Designing a nanobody against a Pristionchus C-type lectin

The target is a C-type lectin from Pristionchus, or possibly one domain of it: MQTLSLLAVLASVAAACEWGWEKYKGSCYRLQSRTNTWTIHNFECVYEGGTLASIKSEGENEFIRRLAHGRDVYIGGASFGYSWEWADHSSFYGYSNWADESESYPPRGKPCISMNSYGQWEAHCCANPPRAAVCVRRW

The starting nanobody, numbered sequentially along its chain, is: QVQLQESGGGLVQAGGSLRLSCAASGNISGLSNTGWYRQAPGKEREFVAGILGSVTAYADSVKGRFTISRDNAKNTVYLQMNSLKPEDTAVYYCAAVTSETYPTYWGQGTQVTVSS

All structures and binding effects described here are computed predictions, and none are measurements.

What does V97T/T104M do to the starting design, the first baseline? In the binder's CDR3, V97 rests against target V46 and T51 and makes a backbone hydrogen bond to H89, while T104 lies against target G49 and hydrogen bonds to its backbone.

The pair is predicted to impair binding and is dropped. M104 reaches target V46 and G49 but makes no hydrogen bond, T97 only grazes G50, T51 and H89, and binder E100 loses hold of target D88. A polar threonine may suit the spot beside V46 poorly, but the two effects cannot be separated.

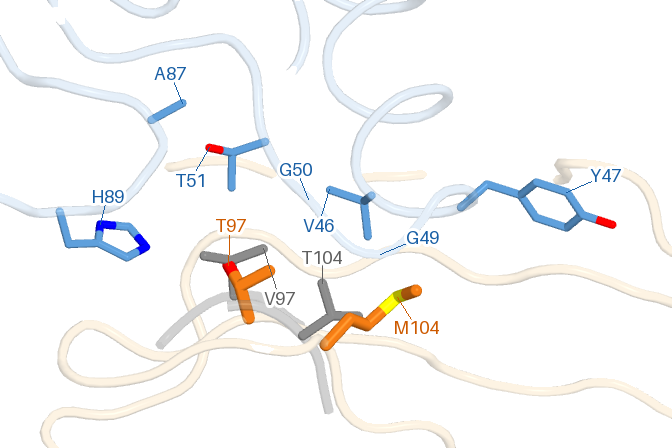
V97T/T104M is shown near target V46, G49, T51 and H89, with old side chains in gray, new ones in orange and target residues in blue. Only one of the repeated predictions is pictured each time, with dashes for its possible hydrogen bonds; some don't hold up in repeat predictions, and the text doesn't count them.

How does V97L fare alone, with a longer nonpolar side chain where valine meets target V46, T51 and H89?

Predicted binding is essentially unchanged, so V97 stays. L97 contacts target T51 and D88. Binder E100 again lets go of D88, while binder Y102 gains contact with D88 and R138, so the gains and losses may balance.

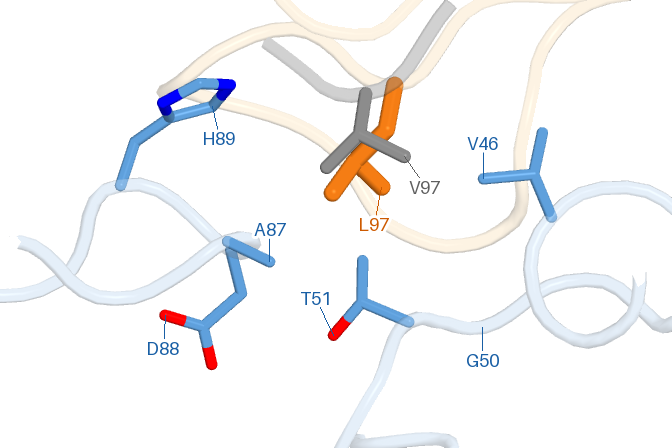
V97L is shown with target V46, T51, D88 and H89.

What about Y102K/T104V in CDR3? Binder Y102 has no consistent contact with the target, and T104 has its hydrogen bond and contact with target G49.

This variant is predicted to improve binding and becomes the baseline. K102 has no consistent contact either, but V104 lies against target V46, G49 and G50. A compact nonpolar side chain plausibly fits this patch well enough to offset the lost hydrogen bond, although neither mutation is tested alone.

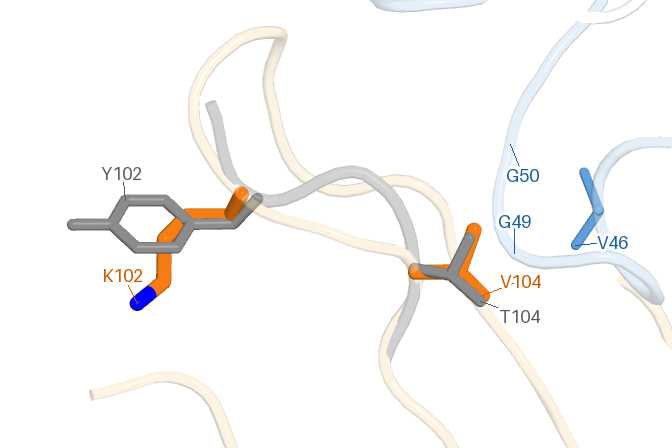
Y102K/T104V is shown with target V46, G49 and G50.

Binder T34, in CDR1, only brushes target F43. What follows from T34M?

The mutation is predicted to impair binding severely and is rejected. M34 still only brushes F43, while binder E100 loses its backbone hydrogen bond to target D88 and its contact with S90. The larger side chain may disturb the binder's loops, though the local contacts do not explain so large a change.

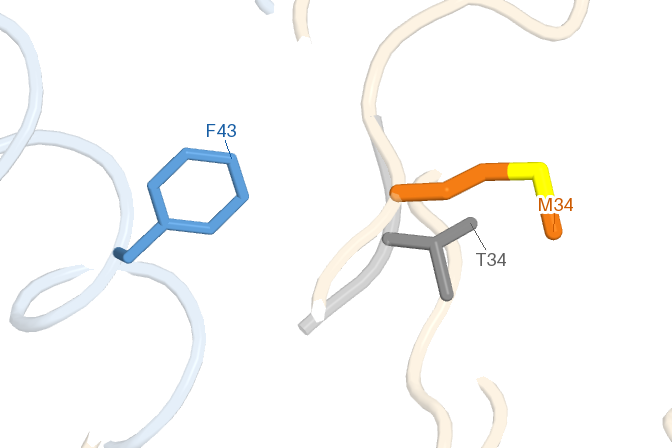
T34M is shown beside target F43.

In CDR2, binder L52 sits against the rings of target W38 and F80. Does the rearranged side chain of L52I matter?

It does: L52I is predicted to improve binding and joins the baseline. I52 keeps both contacts and also meets target F43 and A87. The two residues are alike in size and nonpolar character, so the gain probably comes from shape, with isoleucine's earlier branch fitting this aromatic cluster more closely.

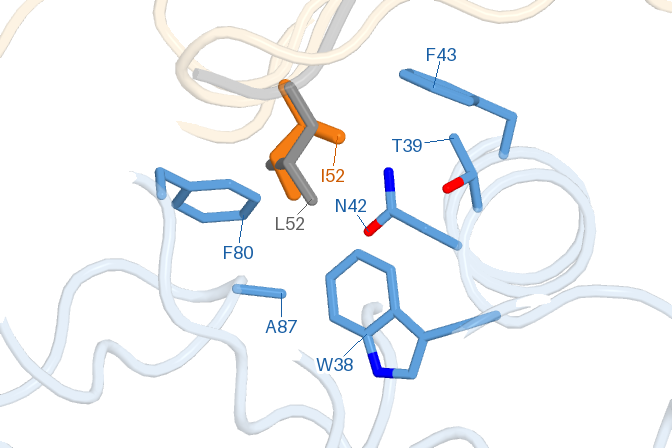
L52I is shown among target W38, F43, F80 and A87.

What happens when E100R reverses a charge in CDR3? Binder E100 touches target D88 and S90, hydrogen bonds to S90 and shares a backbone hydrogen bond with D88, whose negative charge lies close to its own.

The variant is predicted to leave binding about where it was, and E100 is retained. R100 keeps the backbone bond and adds a salt bridge to target D88 and a hydrogen bond to S54, but lies against the positive K56 and R138. On this mixed surface, either charge seems to meet some repulsion.

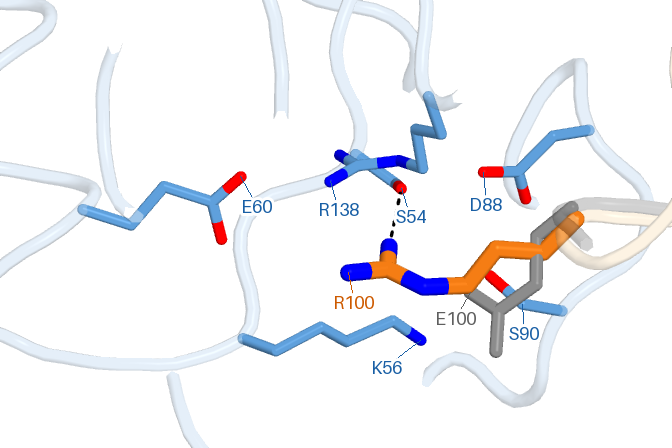
E100R is shown with target S54, K56, D88, S90 and R138.

Binder G35, in CDR1, makes only marginal contact with target F43. What comes of giving it a side chain with G35T?

G35T is predicted to impair binding, so glycine remains. T35 does press against F43, as does binder A57, and binder Y37 gains a hydrogen bond to the backbone of target Y47. These added contacts do not explain the decline; crowding near F43 is one possibility.

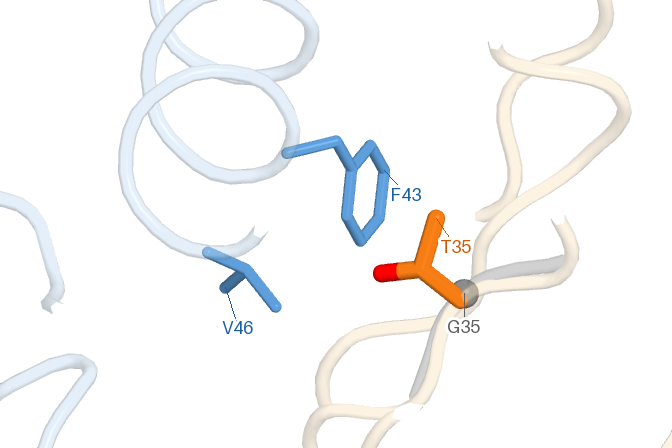
G35T is shown with target F43 and V46.

What does the large ring of S29W do in CDR1, where binder S29 has no lasting contact with the target?

No real change in binding is predicted, and the mutation is left out. W29 finds no lasting contact either, presumably because this position lies outside the interface.

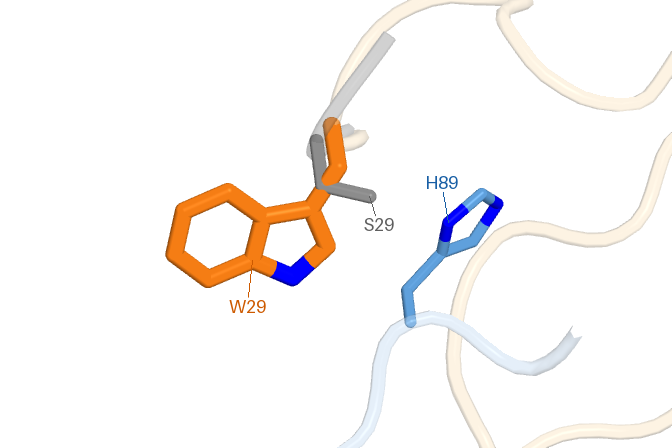
S29W is shown with target H89.

Binder N33, also in CDR1, hydrogen bonds to target N42 and to the backbone of target A87. What is the effect of N33A?

The variant is predicted to impair binding sharply and is discarded. No reliable bound arrangement emerges, so its contacts cannot be described. Alanine's side chain can make neither hydrogen bond, which suggests that asparagine anchors the binder by bridging a target helix and loop.

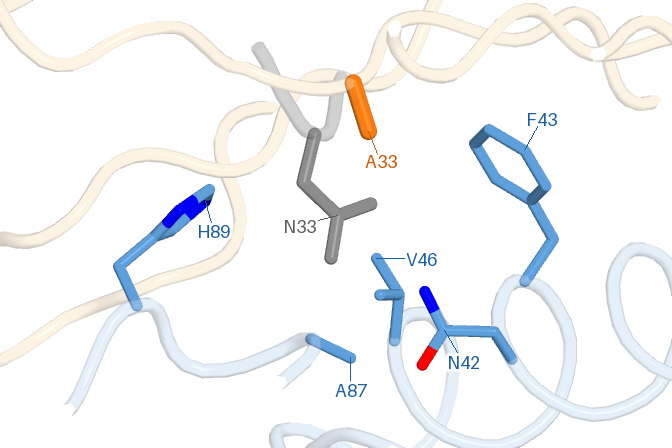
N33A is shown with target N42, F43 and A87.

How does the smaller step S29T fare, again replacing the binder serine that has no lasting target contact?

It is predicted to have little effect on binding, and S29 stays. T29 also remains clear of the target. A backbone hydrogen bond appears between binder R45 and target Y47, without evident benefit.

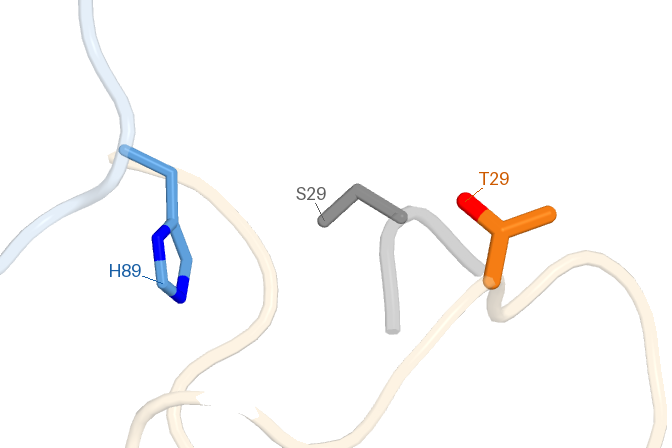
S29T is shown with target H89.

What does I52N/V97A do? Binder I52 contacts target W38, F43, F80 and A87, while binder V97 contacts target V46 and T51 and makes its backbone hydrogen bond to H89.

Together the mutations are predicted to impair binding greatly, and neither is kept. The complex can no longer be modelled with confidence. A polar amide among aromatic rings and a shortened side chain beside V46 could each weaken nonpolar packing, but their shares are unknown.

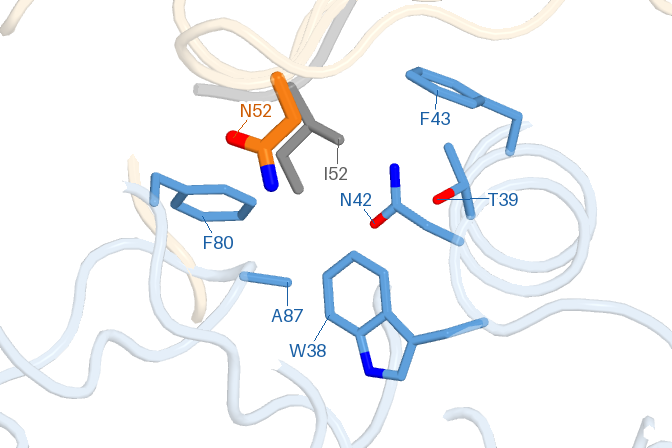
I52N from I52N/V97A is overlaid on the baseline pose near target W38, F43, F80 and A87.

Binder I51, in CDR2, just skims target F43. What results from placing an aromatic ring there with I51Y?

I51Y is predicted to impair binding and is set aside. Y51 comes into no fuller contact with F43, so the contacts offer no explanation. This position usually faces the nanobody's core, where tyrosine may fit poorly.

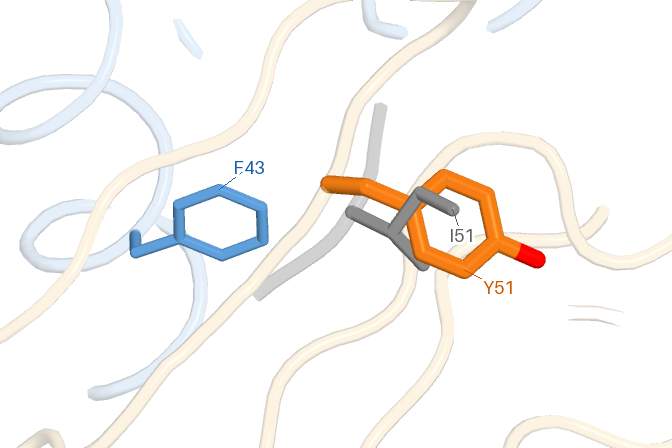
I51Y is shown beside target F43.

How does T34I fare, keeping threonine's branched shape at the CDR1 position that brushes target F43?

This mutation is predicted to impair binding, though less than T34M, and T34 remains. I34 gains nothing at F43, and binder V55 loses contact with target F80. Both replacements are larger and lack the hydroxyl, so threonine may help hold the binder's loops in place.

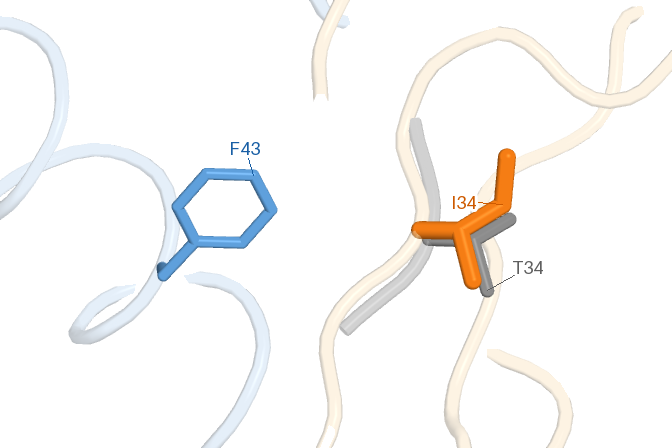
T34I is shown beside target F43.

In CDR3, binder T98 has only a glancing contact with target H89. What does T98L change?

Predicted binding holds roughly level, and the baseline keeps T98. L98 is no more engaged with H89, and binder E100 loses its hydrogen bond to target S90. That bond seems to matter little on its own.

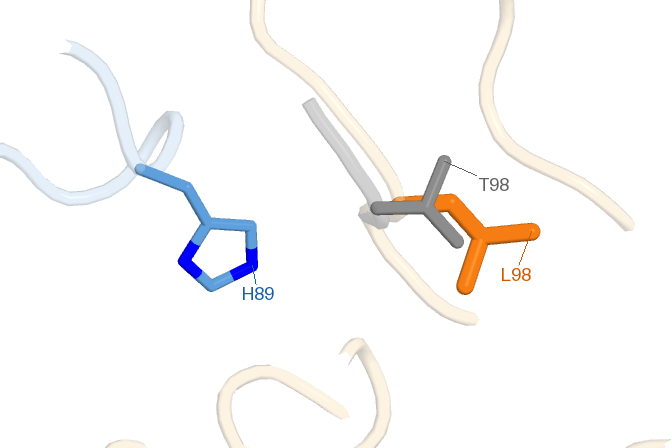
T98L is shown beside target H89.

Binder G50, in CDR2, lies at the edge of contact with target F43. What is the effect of adding a small side chain with G50S?

G50S is predicted to impair binding drastically and is not adopted. The variant has no dependable bound pose. As at binder position 35, glycine may leave room that the ring of F43 needs, or allow a backbone shape that serine disfavors.

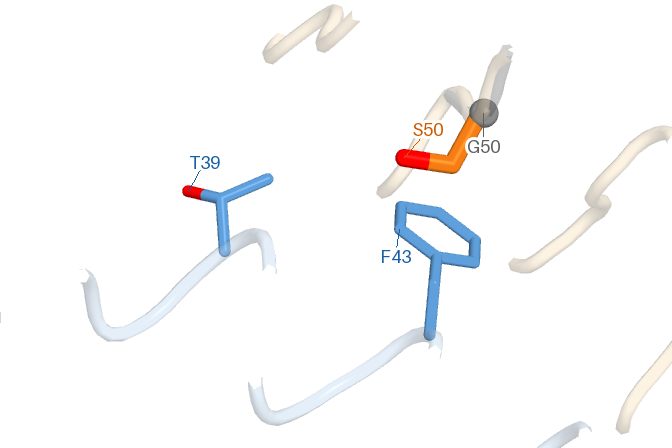
G50S is overlaid on the baseline pose near target T39 and F43.

What about S54K, which puts a positive charge in CDR2 where binder S54 lightly touches target F80?

The variant is predicted to be about neutral for binding, so S54 stays. K54 touches F80 just as lightly and gains no charged partner, so it probably extends into solvent.

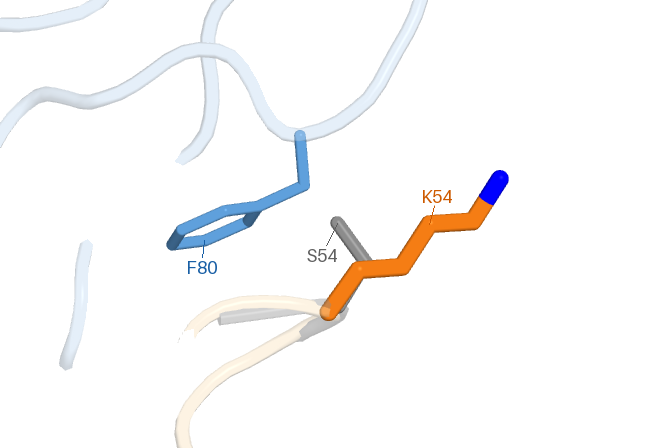
S54K is shown beside target F80.

Binder V55, also in CDR2, rests against target T39 and F80. How does the larger, aromatic side chain of V55F fare?

V55F is predicted to improve binding and is carried forward. F55 gives up T39, keeps F80 and reaches target W38, A78, P111, C112 and C126. Its ring appears to fill a nonpolar hollow that valine is too short to occupy.

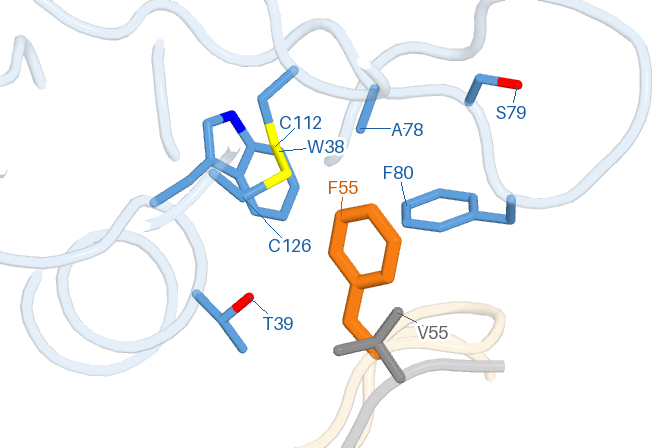
V55F is shown with target W38, T39, A78, F80, C112 and C126.

The best design overall carries L52I/V55F/Y102K/T104V. It is predicted to bind far better than the starting nanobody, and its interface is modelled with confidence.

Its sequence is: QVQLQESGGGLVQAGGSLRLSCAASGNISGLSNTGWYRQAPGKEREFVAGIIGSFTAYADSVKGRFTISRDNAKNTVYLQMNSLKPEDTAVYYCAAVTSETKPVYWGQGTQVTVSS

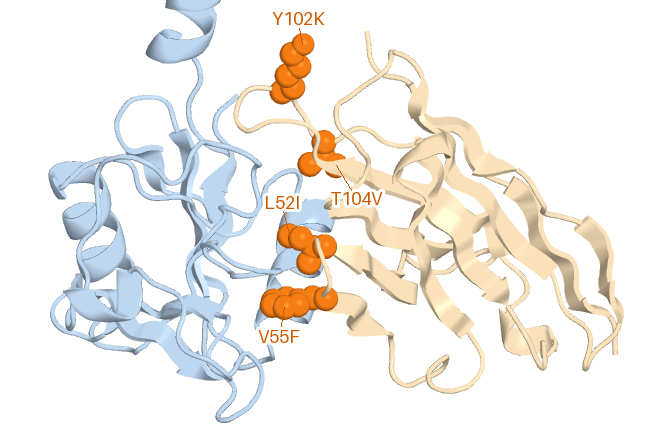
The whole final complex is shown with the target in pale blue, the binder in pale orange and the side chains that differ from the start as orange spheres.

What does this target want from a binder? The predictions favor close nonpolar packing around target W38 and F80, with isoleucine at binder position 52 and an aromatic ring at 55. They also favor N33, whose amide links target N42 and A87. Near target V46 and T51, valine or leucine serves at binder position 97, and valine at 104 suits the G49 and G50 loop, although it is tested only alongside K102. The binder's framework residues Y37, R45, F47 and W106, never varied here, cover the target helix around I40, F43 and Y47.

The predictions argue against enlarging binder T34, G35, G50 or I51, all of which border target F43, against removing the amide at 33, and against the paired loss of nonpolar bulk at 52 and 97. Reversing the charge at 100 brings no predicted gain, nor do the mutations tried at the peripheral positions 29, 54 and 98. Extra bulk is favored where the target has a nonpolar hollow to receive it.